The target is a DUF45 domain-containing protein from an unclassified Leptolyngbya, possibly just one domain of it.

Target sequence: MPSIESEQRGLAYLYQMRSVAPEPELIDLVYQLELRRSICVWMGQHIETVNAHLADLGRACQACFHPWQQRSIAIFAVPLSHRFGLDGICNLQTHPVTILVDVGRVMPADWLALVAHEYAHAHLGVPGHPREFVEVLAHLARGLNLRLPPLSAPPACWSAAPAYARTPDPHAFWLGRAHSPPRSH

Starting minibinder sequence: MSKDTSLRMYSSDYDPETDAYKNLFTLKLKGKRYILIYEESPEGAKLKIFYNLPNNDVLVEKEVEVEPIDLDESLEKLKEEFAKIVEEAMKK

Computed backbone of the complex, before any changes:
């Protein structure tokens, strides 16, 4: 009974995310019904907590800048379809700007690195990686203590900066089997 | 000329497993919508073109090899280049 309500909330969440994505097909609806049911149950139970954490990471990025420079954003955890090979998306066409993060594809310790990269796009309002993007990302990395490639690195390395680790199985997170270090102190 | 053509560029990713940079675009061209993933690696560049079949909402993928594209070009120039590539790919 609780899992039915959770499943309905999770499915509604997926459809909501399809409406804010650049195209609805970018959001993974998972065609295997038992797998989708399990993912939706987990989302219905946990997605608010995950999104609250991502919002905190977004606020940490904003706080690196003066208040008049800060960009209003919305951040959501989503399962992205594996067909596209993307870990995050900054949708500059929405107000506020929407950042979508596949938290199942990125190790939890590295979510800030991905959020910082997408926030740099939102901050500048540009989808590419001009010199101004590199400057914003470098500023974020100093304020957030993130690692960047050396200044001598090829320009393409900045498109992937800051570095982050992918999870071995993106679906495991969405099934409650997330690869998490058991650090309880 | 064609005012119904529009290109939007989104974020990019780097895939360490393939050593490829990937950029997401959406293209409206002659009343149809496309999702484009541009990939560039040391081995060359490709454009993955995703589109729906008329019925069933089935998403189909077509992949073409392309000359490397300077993504620092204006969005207007990129639109012209991607529109040409997509039109040629859809003919065959």
């Amino acid at each position: 009974m609780p899992s039915i309500e959770s499943e309905q909330r999770g499915l509604a969440y997926l459809y909501q995310m399809r409406s804010v994505a650049p195209e609805p097909e970018l959001i993974d609806l998972v065609y295997q019904l038992e797998l989708r049911r399990s993912i939706c149950v987990w989302m219905g139970q946990h997605i608010e907590t995950v999104n609250a954490h991502l919002a905190d990471l977004g606020r940490a990025c904003q706080a690196c800048f003066h208040p008049w420079q800060q960009r209003s954003i919305a951040i959501f955890a989503v399962p992205l379809s594996h067909r596209f090979g993307l870990d995050g998306i900054c949708n500059l066409q929405t107000h506020p700007v929407t950042i979508l993060v596949d938290v199942g594809r990125v190790m939890p310790a590295d979510w800030l690195a991905l959020v910082a990269h997408e926030y740099a796009h939102a901050h500048l309002g540009v989808p590419g990686h001009p010199r101004e993007f590199v400057e914003v990302l470098a500023h974020l990395a100093r304020g957030l203590n993130l690692r960047l490639p050396p200044l001598s690195a090829p320009p393409a390395c900045w498109s992937a900066a800051p570095a982050y680790a992918r999870t071995p199985d993106p679906h495991a997170f969405w099934l409650g089997r997330a690869h998490s270090p058991p650090r309880s102190h | 000329m064609s005012k119904d053509t529009s290109l939007r560029m989104y974020s990019s990713d780097y895939d360490p497993e393939t050593d490829a940079y990937k950029n997401l675009f959406t293209l409206k061209l002659k009343g149809k919508r496309y999702i484009l993933i541009y990939e560039e690696s040391p081995e060359g560049a490709k454009l993955k073109i995703f589109y729906n079949l008329p019925n069933n909402d089935v998403l189909v993928e077509k992949e073409v090899e392309v000359e490397p594209i300077d993504l620092d070009e204006s969005l207007e120039k990129l639109k012209e280049e991607f529109a040409k590539i997509v039109e040629e790919a859809m003919k065959k």

All structures and binding effects here come from computation, not measurement.

## Mutant 1: F50L, L59V

F50L with L59V gives a large loss in predicted affinity. In the parent sequence, binder Phe50 (strand 5) rests against target Arg83 and Phe84, while binder Leu59 (strand 6) touches target Glu25 and Phe84. The mutant cannot be placed reliably on the target. Both side chains shrink, which may leave this patch underfilled.

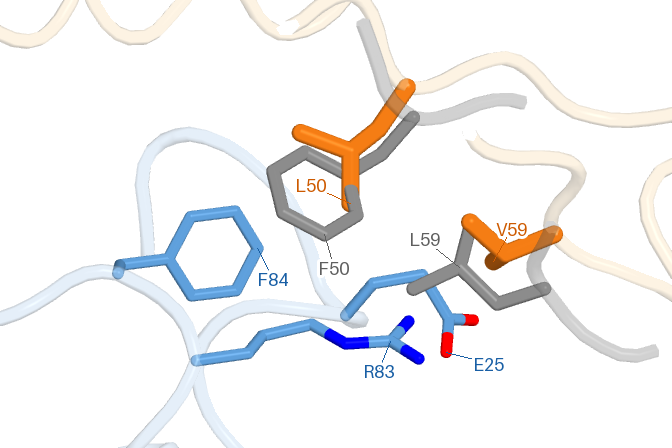
L59V and F50L near target Glu25, Arg83 and Phe84, with old side chains gray, new ones orange and target residues blue. The close-ups each come from a single predicted structure, whose polar contacts are dashed; the text counts only contacts that most of the models share.

## Mutant 2: M9R, S11I, D13W

With M9R, S11I and D13W, modelled binding deteriorates sharply from the parent's, and no dependable complex emerges. In the parent, binder Met9 (strand 1) lies on target Pro127, Ser11 grazes target residues including Cys90 and His121, and binder Asp13 (strand 2) hydrogen-bonds to the backbone of target Asp87. Added bulk could crowd this stretch, though no single substitution can be blamed.

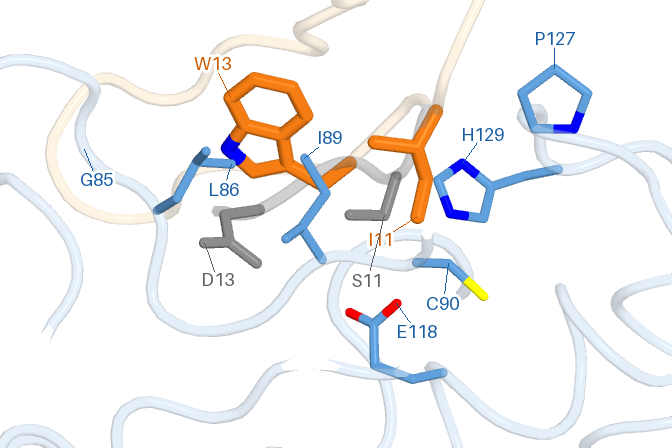
S11I and D13W near target Leu86, Cys90, Glu118 and Pro127.

## Mutant 3: S12N, L24F

The binder with S12N and L24F is predicted to underperform the parent by a wide margin. The hydrogen bond from binder loop residue Ser12 to target His129 disappears, and Asn12 only brushes its surroundings. On binder strand 3, Phe24 meets the same target residues as leucine: Leu26, Leu86 and Ile89. The larger side chains may fit poorly, and neither gains a firm new partner.

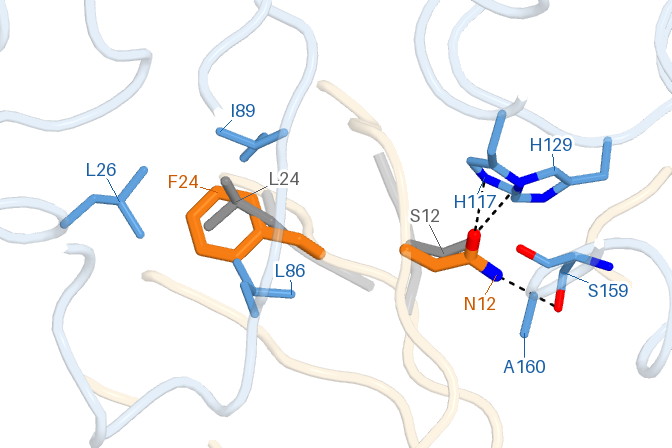
S12N and L24F with target Leu26, Leu86, Ile89 and His129.

## Mutant 4: Y21L, R33A, E61Q

For Y21L, R33A and E61Q, the computed outcome relative to the parent is a loss. Binder Leu21 (strand 3) still touches target Ala156 and Ser159 but lacks the hydroxyl for tyrosine's hydrogen bond to the Ala156 backbone. Binder Ala33 (strand 4) gives up a salt bridge to target Glu23, while position 61 stays marginal. Either missing polar contact could contribute.

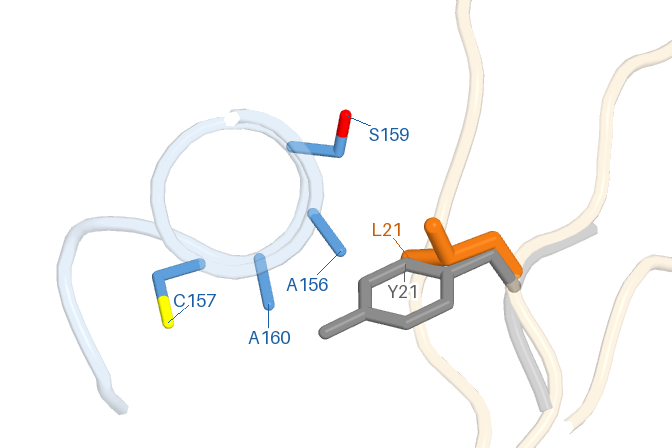
Y21L beside target Ala156, Cys157 and Ser159.

## Mutant 5: D15A, E61D

D15A with E61D is probably a neutral change in predicted binding. Binder Asp15 (strand 2) loses its salt bridge to target Arg166, but nearby binder Glu17 forms one. Binder Asp61 (strand 6) also pairs with target Arg83, which glutamate hardly reached. The new charge pairs may offset the lost one. Neither substitution is kept.

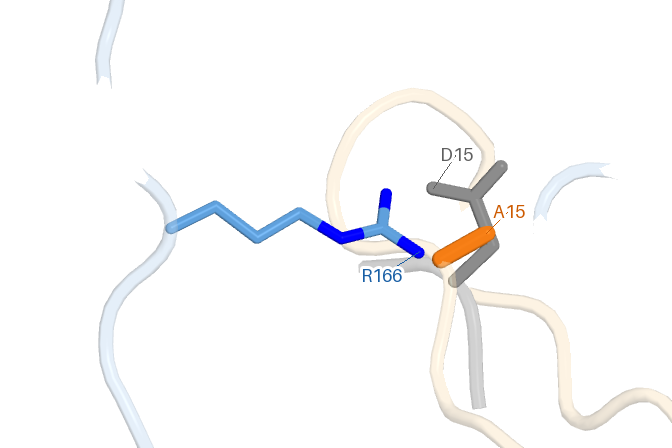
D15A beside target Arg166.

## Mutant 6: S12N, R33K

S12N with R33K lowers predicted affinity relative to the parent. This time binder Asn12 keeps the hydrogen bond to target His129 and also leans against it, and binder Lys33 preserves the salt bridge to target Glu23. The contacts do not explain the loss. Both mutants carrying Asn12 fall behind, which casts suspicion on it without isolating it.

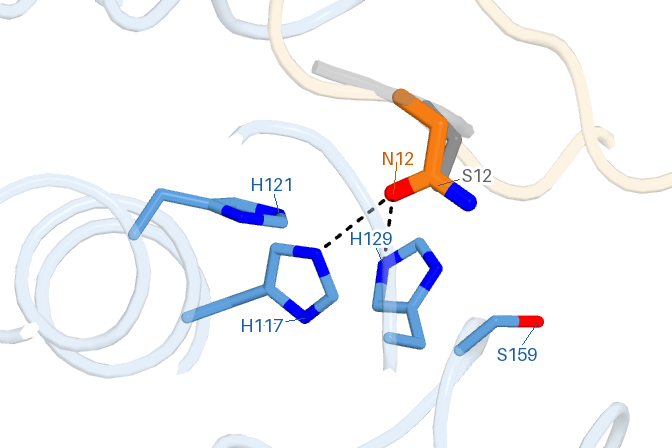
S12N among target His117, His121 and His129.

## Mutant 7: S11G, S12G, Y14F

With S11G, S12G and Y14F, modelled binding improves over the parent. Where serine made only glancing contact, binder Gly11 forms a backbone-to-backbone hydrogen bond with target Cys90. Binder Gly12 trades serine's bond to target His129 for a backbone bond to target His117. On binder strand 2, Tyr14 touched target Ala160, whereas Phe14 settles against target Trp158 and Ala161 and hydrogen-bonds through its backbone to target Tyr164.

Glycine is small and flexible, so the pair plausibly lets the main chain approach more closely, though credit belongs to the three substitutions together. This mutant becomes the parent sequence.

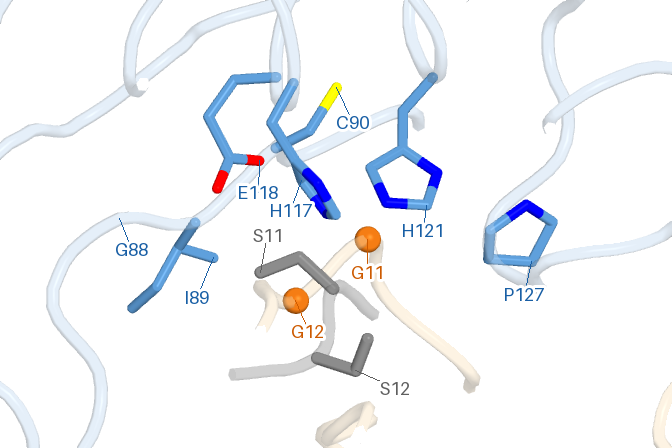
S11G and S12G near target Cys90, His117, Glu118 and His121.

## Mutant 8: I37V, N52Y

The binder with I37V and N52Y is expected to outbind its parent. Binder Val37 (strand 4) stays on target Phe84 but gives up target Leu86, which binder Leu24 now touches. On binder strand 5, Asn52 had no consistent partner, while the longer Tyr52 lies against target Glu25 and hydrogen-bonds to it. That added reach is a plausible source of the gain, although the substitutions are not separated. Both are carried into the new parent sequence.

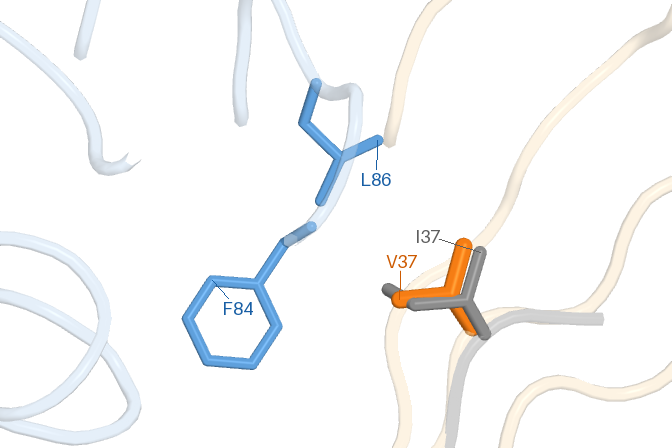
I37V beside target Phe84 and Leu86.

## Mutant 9: Y21F, K28R, M90L

For Y21F, K28R and M90L, the predicted outcome against the parent is a wash. Binder Phe21 loses tyrosine's contact with target Cys157, including a hydrogen bond to its backbone, yet remains against target His117, His129 and Trp158. Binder positions 28 and 90 make no lasting target contact in either form. The ring at 21 seems to matter more than its hydroxyl here. The parent stands.

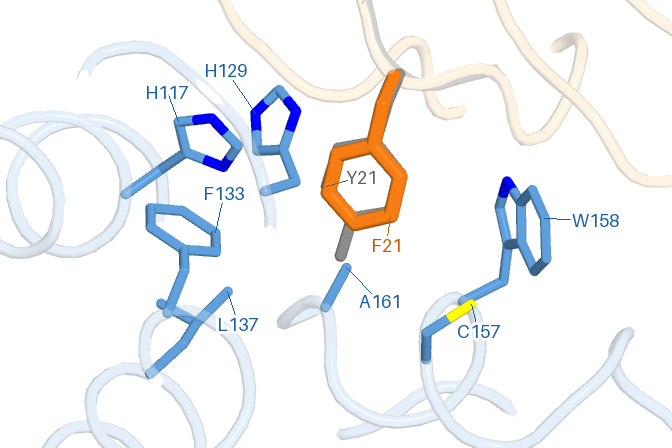
Y21F among target His117, His129, Cys157 and Trp158.

## Mutant 10: M9Q, D13W, K22T

M9Q, D13W and K22T bring a steep drop in predicted affinity. Binder Gln9 stays on target Pro127. Binder Trp13 exchanges aspartate's hydrogen bonds to the backbone of target Asp87 and Gly88 for one to target Gly85. On binder strand 3, Thr22 loses lysine's hold on target Gly85 and Leu86. The bond between binder Gly11 and target Cys90 also goes, suggesting that the close backbone fit is disturbed.

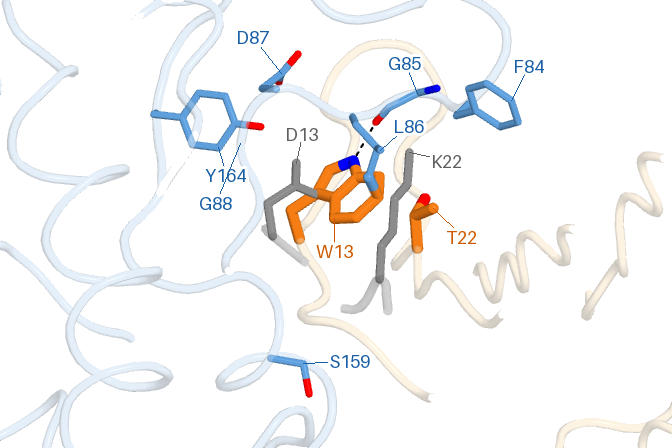
D13W and K22T near target Gly85, Leu86, Asp87 and Gly88.

## Mutant 11: F14M, D15N, P16Q

With F14M, D15N and P16Q, computed binding deteriorates versus the parent. Binder Met14 spreads over target residues including Leu114, His117 and Tyr164 but leaves target Trp158. Neutral binder Asn15 cannot form the salt bridge to target Arg166, while binder loop residue Gln16 adds a hydrogen bond to the target Tyr164 backbone. The new contacts apparently fail to make up for losing the aromatic ring, the charge or proline's rigidity.

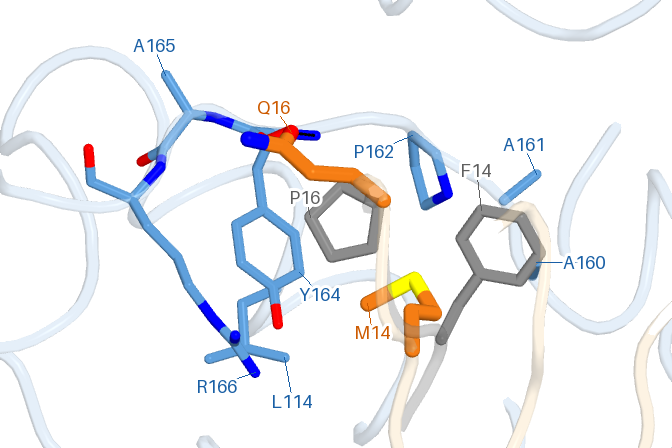
F14M and P16Q near target Leu114, Ala161, Tyr164 and Arg166.

## Mutant 12: M9D, D19N

The binder with M9D and D19N is predicted to fall far short of the parent. Binder Asp9 still touches target Pro127, though a carboxylate suits that nonpolar ring less than methionine does. Binder Asn19 (strand 3) loses the bond that the Asp19 backbone made to target Trp158. The binder shifts on the target, releasing target Cys90 and Asp87 from their hydrogen bonds, so the damage appears to spread beyond the substituted sites.

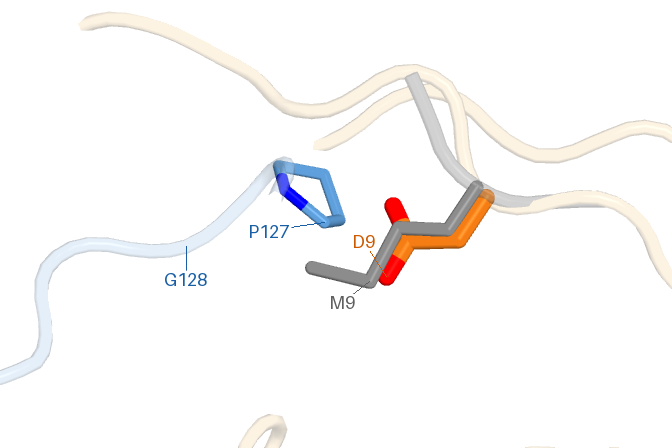
M9D beside target Pro127 and Gly128.

## Mutant 13: D13A, L24Y

For D13A and L24Y, the modelled outcome relative to the parent is a heavy loss. Binder Ala13 cannot make aspartate's hydrogen bonds to the backbone of target Asp87 and Gly88. Binder Tyr24 bonds to the target Gly85 backbone and stays on target Leu86, but leaves target Pro22 and Leu26. Removing the like-charge pairing with target Asp87 brings no rescue, which suggests that binder Asp13's hydrogen bonds may outweigh that repulsion.

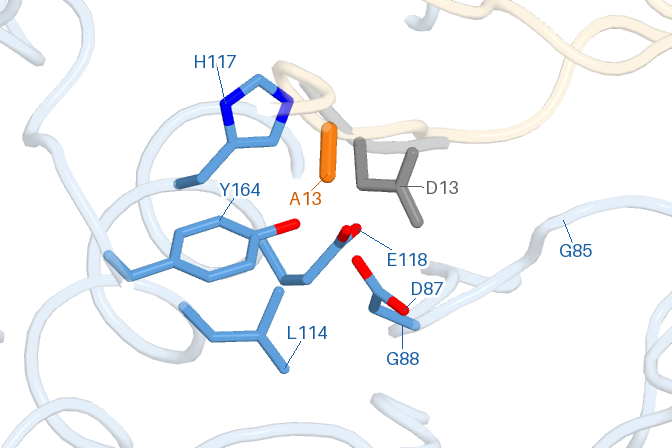
D13A near target Asp87, Gly88, Glu118 and Tyr164.

## Mutant 14: G11D, D19M

G11D with D19M is probably a much weaker binder than the parent, by prediction. Binder Asp11 presses on target Ile89 and His121, brings negative charge near target Glu118, and loses glycine's backbone bond to target Cys90. Binder Met19 loses the bond to target Trp158, and binder Phe14 also leaves that tryptophan. Crowding and repulsion at position 11 are plausible causes, alongside the change at 19.

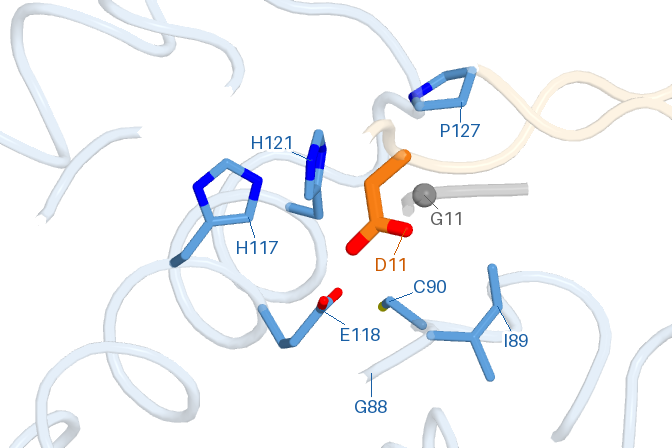
G11D among target Ile89, Cys90, Glu118 and His121.

## Mutant 15: Y10F, N23E

Y10F with N23E yields a large loss in predicted affinity, with no trustworthy bound arrangement. In the parent, binder Tyr10 (strand 1) lies against target Pro22, Asn91 and Gln93, and binder Asn23 (strand 3) hydrogen-bonds to target His129 and the Pro127 backbone. Glutamate lacks asparagine's hydrogen-bond donor, which may matter, but an effect of removing the tyrosine hydroxyl cannot be excluded.

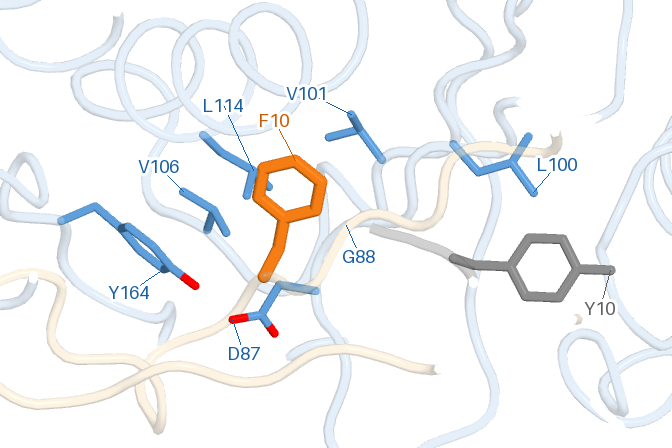
Y10F, laid onto the parent's pose, with target Asp87, Gly88, Leu114 and Tyr164.

## Mutant 16: D19Y, F50A

With D19Y and F50A, modelled binding falls well below the parent's, and the complex is too uncertain to read. Alanine removes the binder ring that covered target Arg83 and Phe84, while tyrosine adds bulk where the binder's Asp19 backbone met target Trp158. Every mutant altering either position fares much worse, though always with another substitution present.

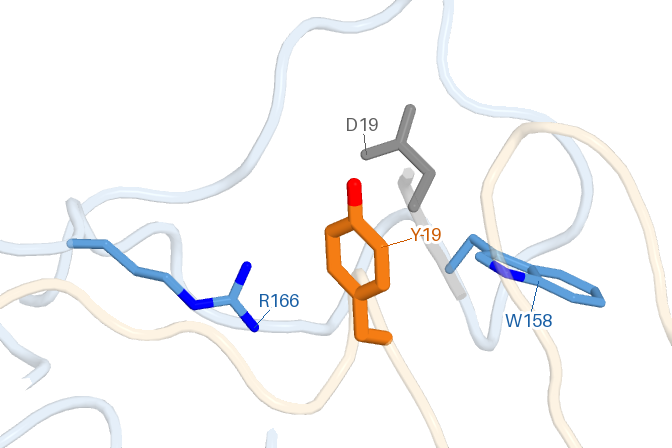
D19Y, laid onto the parent's pose, near target Trp158 and Arg166.

## Final design

The best design is mutant 8, which carries S11G, S12G, Y14F, I37V and N52Y. It is predicted to bind far better than the starting sequence, with a confidently modelled interface.

Final sequence: MSKDTSLRMYGGDFDPETDAYKNLFTLKLKGKRYILVYEESPEGAKLKIFYYLPNNDVLVEKEVEVEPIDLDESLEKLKEEFAKIVEEAMKK

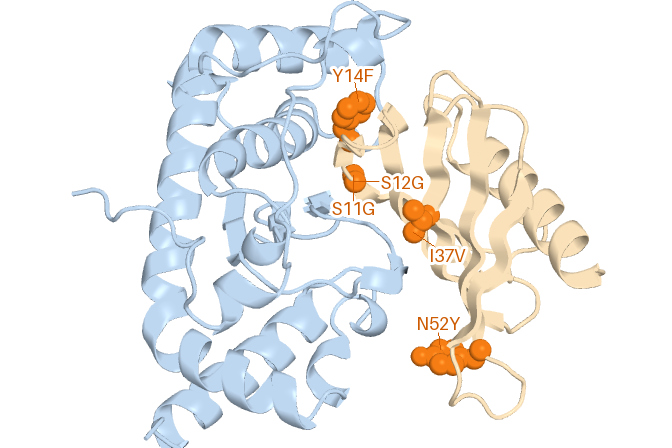
The final complex, target pale blue and binder pale orange, with side chains that differ from the start as orange spheres.

## What the target wants

Since every mutant combines substitutions, these preferences are inferences. The predictions favor a close backbone approach to target Cys90, with glycine at binder positions 11 and 12, and Asp13 bonding to the backbone of target Asp87 and Gly88. Around target Trp158 they favor binder Phe14, Asp19 and an aromatic ring at 21, either tyrosine or phenylalanine. Binder Met9 and Asn23 suit the target loop bearing Pro127 and His129, and binder Tyr10 lies by target Asn91 and Gln93.

Near target Phe84 and Leu86, the models favor nonpolar packing from binder Leu24, Val37, Phe50 and Leu59. Target Glu23 and Glu25 are served by binder Arg33 and Tyr52, and target Arg166 by an acidic residue at binder position 15 or 17.

The predictions argue against added bulk at binder positions 11 to 13, negative charge at 11 beside target Glu118, polar replacements for binder Met9, aromatic rings at 24, and replacing binder Asp13, Asp19 or Phe50.